Scientist: The target is a DUF5318 domain-containing protein from Actinomycetes: MRIQRQVVDYALQRRSVLAEVYAGRTGVSEVCDANPYLLRAAKFHGKGSDVVCPICRKEQLTLVSWVFGEKLGPVNGSARTAEELVRLAASREEFSVHVVEVCRTCSWNHLVQSYVLGAVPAPKRRRSTGSQGPSRRTATE

The starting minibinder is: MDEEFMRMFRELMYDAKSDEEKIRLARELIEAYERTGVPSESVRGMIIIAMTAYYKEARRRARQ

Predicted complex (target, then binder):
């Protein structure tokens, strides 16, 4: 991995969700719900890990890295290997990476971390205030 | 169409400050996805992240 910026770690959220499952307040089927596209990505682009699935305990979790950025074109929203991330980071404007863990046996899935790669964008001025700011925070649509 | 989803995804990832805001935005994104007939690959990726991070909590809150 190249230099990661804006790293977010989801371990606390993961622990909280698991506590709800272990307490019986959340059903296993509610957390073992990996999207079919995530499961396919795990098969073809996944990287093994040393972490055993916290639900079924039958396999070690697979990590899948997803990239997002307005300037990525067809690459936007795709699963990428570590080698591909290195190449993208060297050649692309700033984009985010979201690492998901998934159990290919029981379909447990959770975010592990997120971070930013790629060229640092030029500083831009904050736009002046407009009607869009306040209502977006509270609107339900 | 992808622009709308990207805007919503960015709002979820960068602008939301509380867990409640993140859960609401993830639910909105997933509901918009469910109305989409044939989602693009980019939208599918955004939904995977929203589902794995926030959808479970949004569903749980909606049941209360």
């Amino acid at each position: 991995m190249r230099i990661q910026r804006q790293v977010v770690d989801y371990a606390l959220q993961r622990r909280s969700v698991l506590a709800e499952v272990y307490a019986g307040r959340t059903g296993v089927s509610e957390v073992c719900d990996a999207n079919p596209y995530l499961l396919r990505a795990a098969k073809f682009h996944g990287k093994g890990s040393d972490v055993v699935c916290p639900i079924c305990r039958k396999e070690q979790l697979t990590l899948v890295s997803w990239v997002f950025g307005e300037k990525l074109g067809p690459v936007n929203g795709s699963a990428r290997t570590a080698e591909e991330l290195v190449r993208l980071a060297a050649s692309r404007e700033e984009f985010s990476v979201h690492v998901v863990e998934v159990c290919r046996t029981c379909s447990w899935n959770h975010l592990v971390q997120s971070y930013v790669l790629g060229a640092v964008p030029a500083p831009k001025r904050r736009r002046s205030t407009g009607s869009q700011g306040p209502s977006r925070r509270t609107a339900t649509e | 169409m992808d622009e709308e989803f990207m805007r919503m995804f960015r709002e979820l990832m960068y602008d939301a400050k509380s867990d409640e805001e993140k859960i609401r935005l993830a639910r909105e994104l997933i509901e918009a996805y469910e109305r989409t007939g044939v989602p693009s690959e980019s939208v599918r990726g955004m939904i995977i992240i929203a589902m794995t991070a926030y959808y479970k909590e949004a569903r749980r809150r909606a049941r209360q």

All structures and binding outcomes here are computed predictions, not measurements.

After R10D and R60P in the binder, does binding go down?

Colleague: Yes, predicted binding goes down. Binder Arg10 forms a salt bridge with target Glu70, which aspartate would probably repel, while proline may break helix 3. The candidate has no reliable pose to check either idea against.

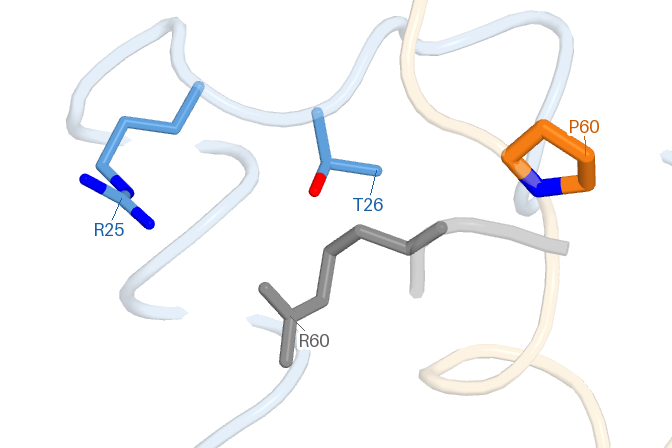
R60P overlaid on the earlier pose, with the old side chain gray, the new one orange, and target Arg25 and Thr26 blue. Only one of the repeated predictions is pictured each time, with dashes for its possible hydrogen bonds; the text goes by what most predictions agree on, which may be fewer bonds.

Scientist: What happens when the binder carries E11V, G45A, M46S and A53L?

Colleague: Predicted binding deteriorates. In helix 3, binder Met46 rests against target Phe68, and binder Ala53 against target Leu111. Serine may leave the ring uncovered and leucine may crowd its neighbour, though the new placement is uncertain.

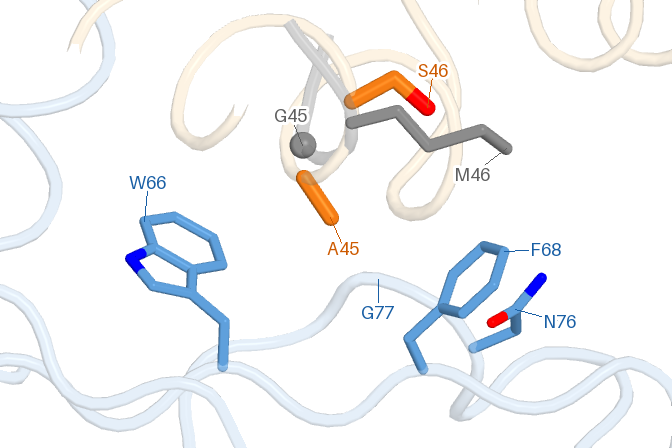
G45A and M46S near target Trp66, Phe68 and Gly77.

Scientist: Give me a call on R10L with I49K: keep, cut, or indifferent?

Colleague: Cut; modelled binding worsens. Binder Ile49 nestles among target Trp66, Phe68 and His98, where burying a charge is probably costly, and leucine cannot form the salt bridge to target Glu70. The new contacts are unresolved.

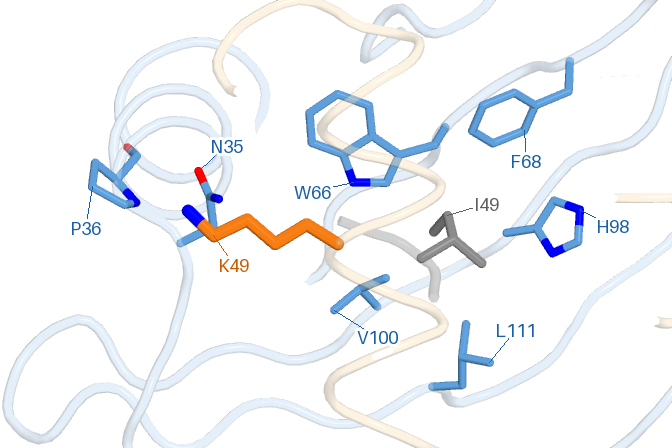
I49K overlaid on the earlier pose, beside target Trp66, Phe68 and His98.

Scientist: Do F9K, E21D, S42L and G45V weaken binding?

Colleague: Yes, they are predicted to. Binder Phe9 leans on target Phe68, and binder Ser42 hydrogen-bonds to the backbone of target Asn76. No clear pose emerges, but lysine seems ill suited to the ring, and leucine lacks serine's hydroxyl.

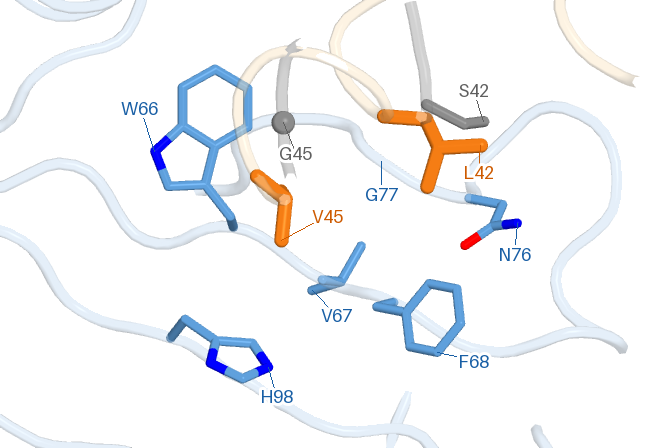
S42L and G45V near target Trp66, Phe68 and Asn76.

Scientist: After M6N, F9T, R10H and M13T, does binding drop?

Colleague: Yes, computed binding drops. The original helix 1 residues cover target Phe68, Gly69, Glu70 and His98. Shorter, polar replacements may fall short of that surface, although their positions cannot be trusted.

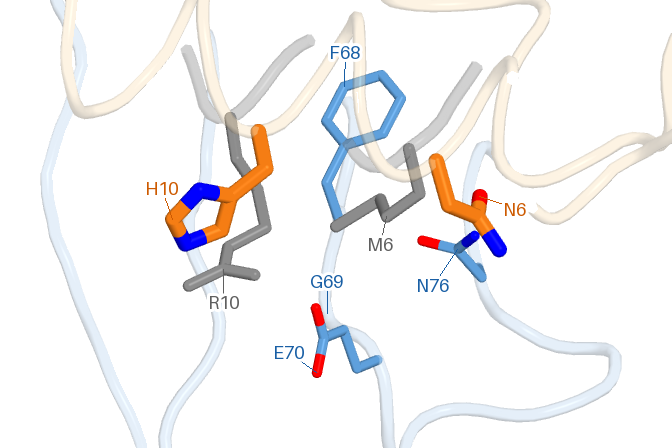
M6N and R10H overlaid on the earlier pose, near target Gly69 and Glu70.

Scientist: What happens with M13L and I48M?

Colleague: Binding is expected to deteriorate. Binder Met13 touches target His98, while binder Ile48 fits against target Asn35, Tyr37, Leu38 and Trp66. Both substitutions stay hydrophobic, yet the pose becomes uncertain, suggesting that shape matters too.

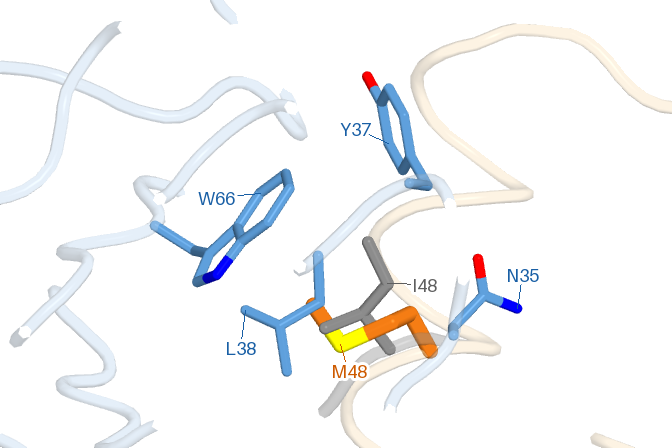
I48M among target Asn35, Tyr37, Leu38 and Trp66.

Scientist: Keep or cut R10E, I49L, T52S and K56Q?

Colleague: Cut; predicted binding worsens sharply. Binder Lys56 pairs with target Asp33 and hydrogen-bonds to target Asn109. Neutralising it while reversing the charge facing target Glu70 plausibly removes attraction at both ends of the interface, but no dependable pose confirms this.

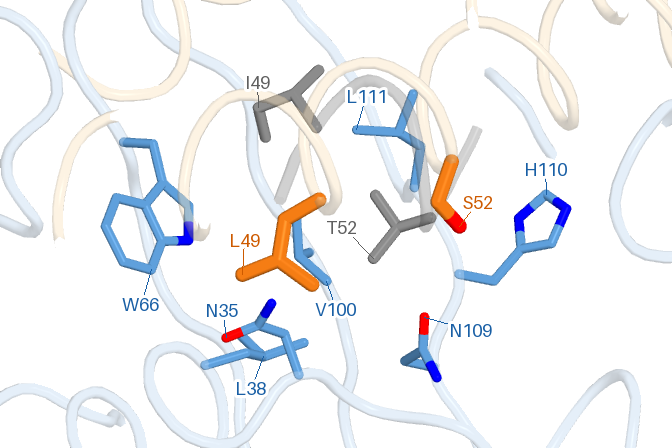
I49L and T52S overlaid on the earlier pose, near target Trp66, Val100 and His110.

Scientist: Do E21Q, R24L, T52Y and K56S weaken binding?

Colleague: Yes, greatly, in the prediction. Binder Thr52 sits against target Val100 and His110, where tyrosine may be too large, and serine gives up the charge facing target Asp33. The helix 2 positions have no steady target contact beforehand, and the candidate's docking is unclear.

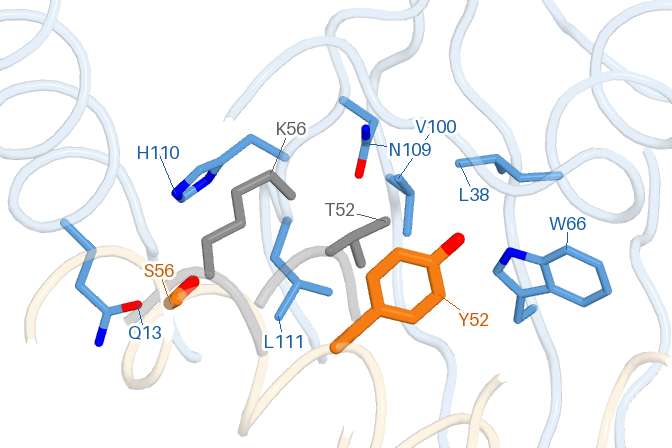
T52Y and K56S near target Val100, Asn109 and His110.

Scientist: After F9P, I48L, A53E and K56T, does binding fall?

Colleague: Yes, modelled binding falls steeply, with no settled pose. Proline may distort helix 1 beside target Phe68, glutamate brings charge toward target Leu111, and threonine cannot form a salt bridge with target Asp33. Any could contribute.

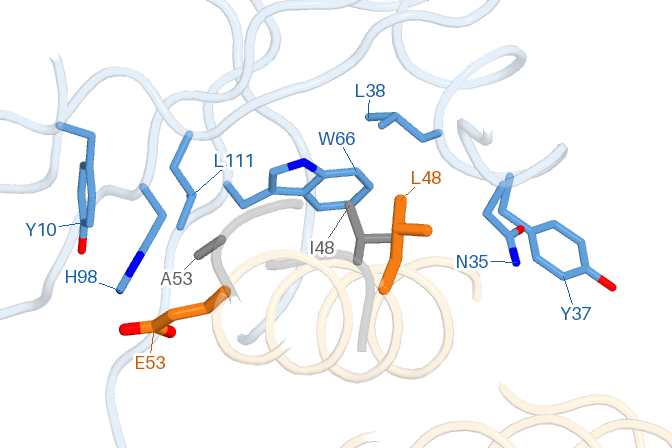
I48L and A53E near target Tyr37, Trp66 and Leu111.

Scientist: What do I30A, S40T, I48L and M51E do to binding?

Colleague: It is predicted to deteriorate. Binder Met51 grazes target Asp33, so glutamate could be repelled there. Binder Ile30 has no steady target contact, but shrinking it might loosen the fold. Without a credible pose, these remain guesses.

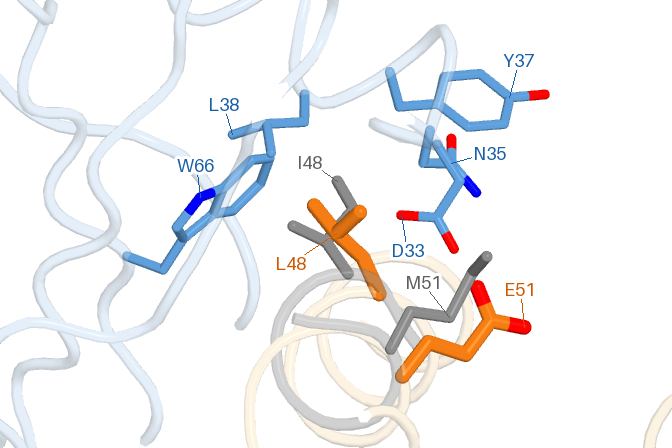
I48L and M51E near target Asp33, Asn35 and Trp66.

Scientist: Your call on R10K, E28H, M46L and T52L?

Colleague: Cut; computed binding worsens. Lysine preserves the charge facing target Glu70, but the leucines may fit poorly against target Phe68 and Val100. The placement is too uncertain for contacts to explain the loss.

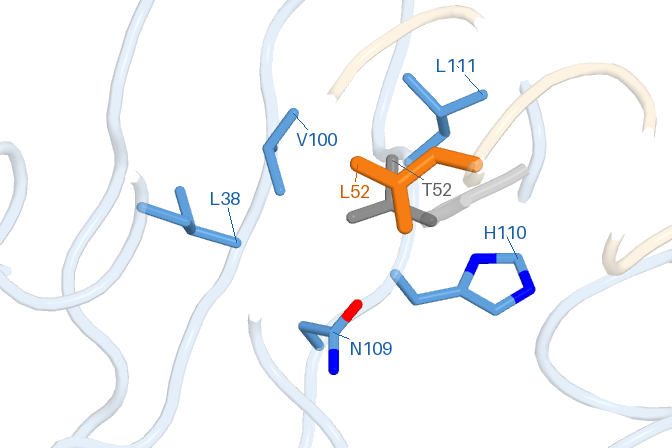
T52L near target Val100, His110 and Leu111.

Scientist: Do M6F and D19Y weaken binding?

Colleague: No, they greatly strengthen predicted binding, and this candidate becomes the incumbent. Binder Phe6 lies against target Glu70, as methionine does, while binder Tyr19 in helix 2 reaches target Gln13, where aspartate has no steady contact. The unchanged binder Tyr14 also gains hydrogen bonds to target Ser96 and His98. The new rings may help seat the binder, but neither earns the credit alone.

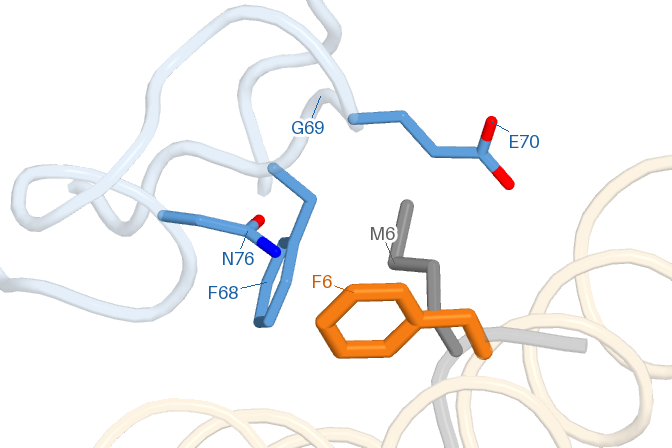
M6F near target Phe68, Gly69 and Glu70.

Scientist: After adding F9Y, R44L, I48S and R63Q to that incumbent, does binding go down?

Colleague: Yes, predicted binding plunges, and the pose is unreliable. Serine probably leaves a gap beside target Leu38 and Trp66. The substitutions also remove binder Arg44, which lies along target Tyr37, and binder Arg63, which pairs with target Glu30.

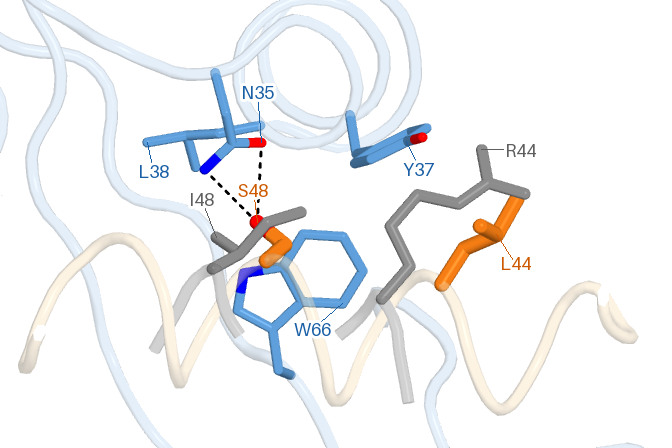
I48S and R44L near target Tyr37, Leu38 and Trp66.

Scientist: What happens with Y19E, T52I, A53G and Y54F?

Colleague: Modelled binding deteriorates badly. Binder Ile52 keeps threonine's neighbours but loses the backbone hydrogen bond with target Leu111. Binder Glu19, Gly53 and Phe54 only brush target Gln13, Leu111 and Tyr10, respectively, where their predecessors sit snugly. Hydrogen bonds to target His98 and Asn76 also disappear, suggesting widespread loosening.

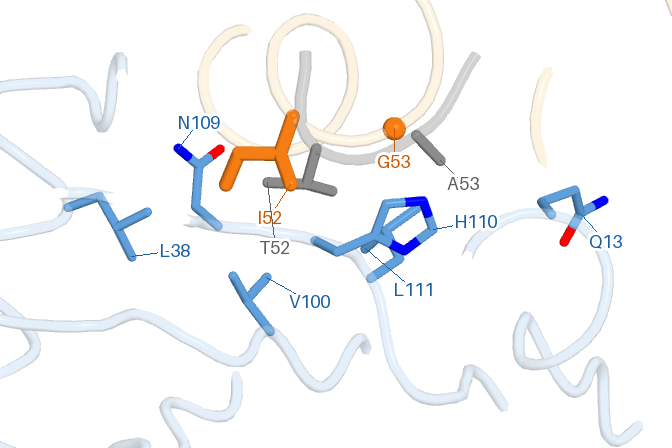
T52I and A53G near target Val100, His110 and Leu111.

Scientist: Keep or cut Y14S, E41P, R44P and I48L?

Colleague: Cut; expected binding is far worse. Serine is probably too short to replace binder Tyr14's hydrogen bonds to target Ser96 and His98, and the prolines may disturb helix 3 near target Tyr37. No convincing arrangement emerges.

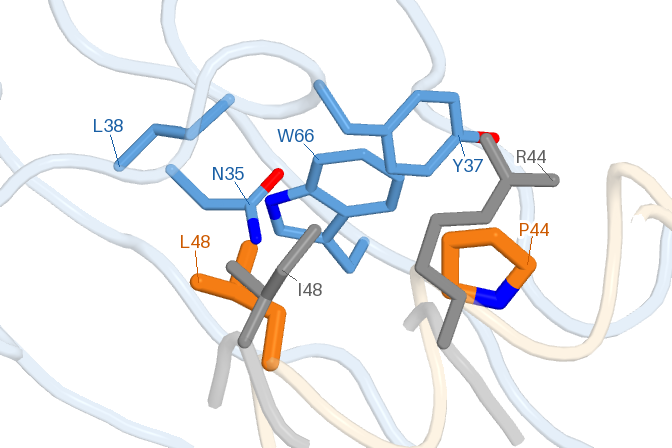
I48L and R44P near target Asn35, Tyr37 and Trp66.

Scientist: Do F6E, M46F, I48W and T52F weaken binding?

Colleague: Yes, the predicted loss is large. Glutamate would face target Glu70, a like charge, while the bulky rings may overfill the spaces beside target Phe68, Trp66 and Val100. Where they end up is unresolved.

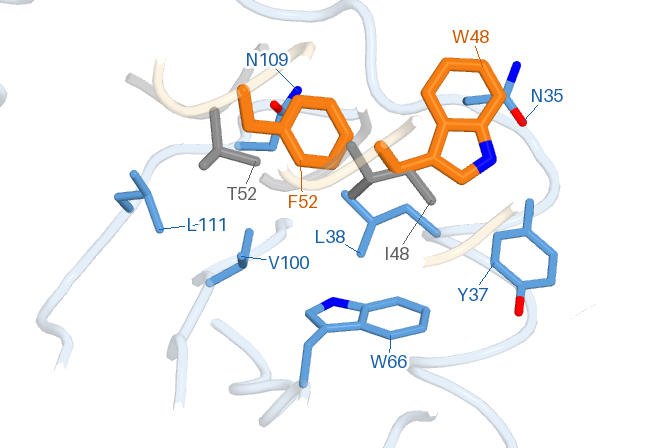
I48W and T52F near target Leu38, Trp66 and Val100.

Scientist: After M51Y, T52I, Y55G and K56R, does binding drop?

Colleague: No, computed binding rises, making this the incumbent. Binder Tyr51 hydrogen-bonds to target Asp33, which methionine only skims. Binder Arg56 keeps links to target Asp33 and Asn109, touches target Val31 and hydrogen-bonds to the backbone of target Glu30. Binder Ile52 stays against target Val100, His110 and Leu111, while position 55 has no steady contact either way.

Elsewhere, binder Ala53 gains a backbone hydrogen bond to target Gln13, but binder Met13, Tyr19 and Ile48 lose their packing against target His98, Gln13 and Tyr37, respectively. The richer polar network plausibly outweighs those losses, though no substitution is isolated.

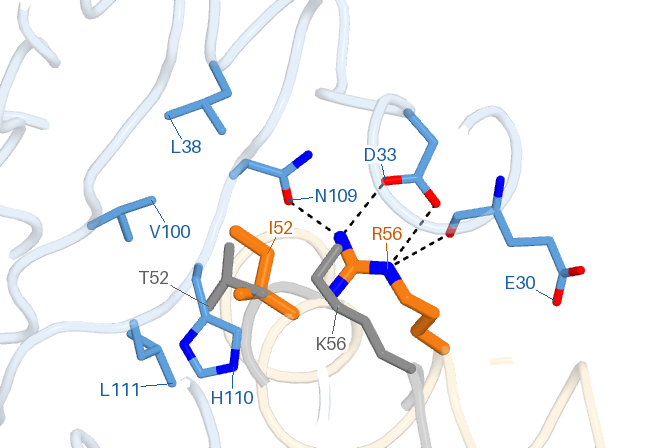
K56R and T52I near target Glu30, Asp33, Val100 and Asn109.

Scientist: What happens with F9V, E41K, I49M and R56K?

Colleague: Predicted binding deteriorates sharply. Binder Val9 still meets target Phe68, but binder Met49 trades target Phe68 and His98 for Val100, and binder Lys56 misses target Glu30 and Val31. The pose shifts, and binder Tyr14 and Ser42 lose their hydrogen bonds, so the damage seems to spread beyond the substituted sites.

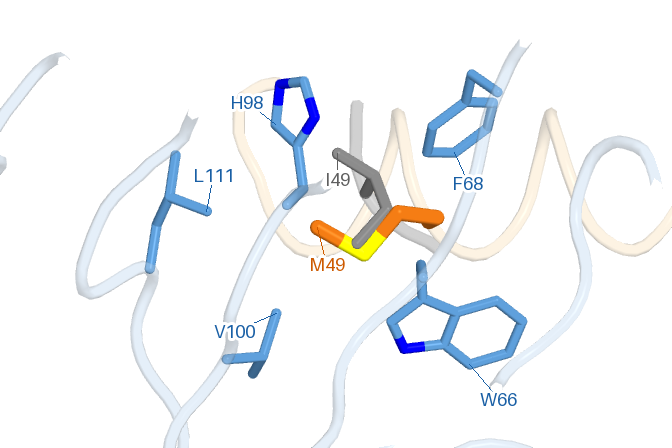
I49M near target Trp66, Phe68, His98 and Val100.

Scientist: Which design is best overall?

Colleague: The incumbent carrying M6F, D19Y, M51Y, T52I, Y55G and K56R, predicted to bind far better than the start: MDEEFFRMFRELMYDAKSYEEKIRLARELIEAYERTGVPSESVRGMIIIAYIAYGREARRRARQ

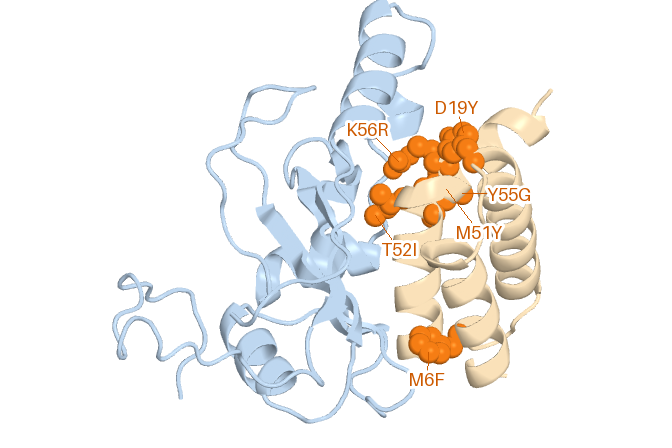
The final complex, with the target pale blue, the binder pale orange and side chains that differ from the start as orange spheres.

Scientist: What does this target want from a binder?

Colleague: The predictions favor a hydrophobic centre, with binder Phe9, Met46, Ile48 and Ile49 covering target Trp66 and Phe68, and a compact, branched isoleucine or threonine at position 52. Around it, they favor binder Phe6 and Arg10 at target Glu70, binder Tyr51 and Arg56 at target Asp33, and hydroxyls on binder Tyr14 and Ser42 for hydrogen bonding.

They disfavor candidates that put charge or extra bulk in the centre, reshape binder Ile48 or Ile49, set acids opposite the target's acids, or add prolines to helices. Since substitutions always come in groups here, each preference is an inference.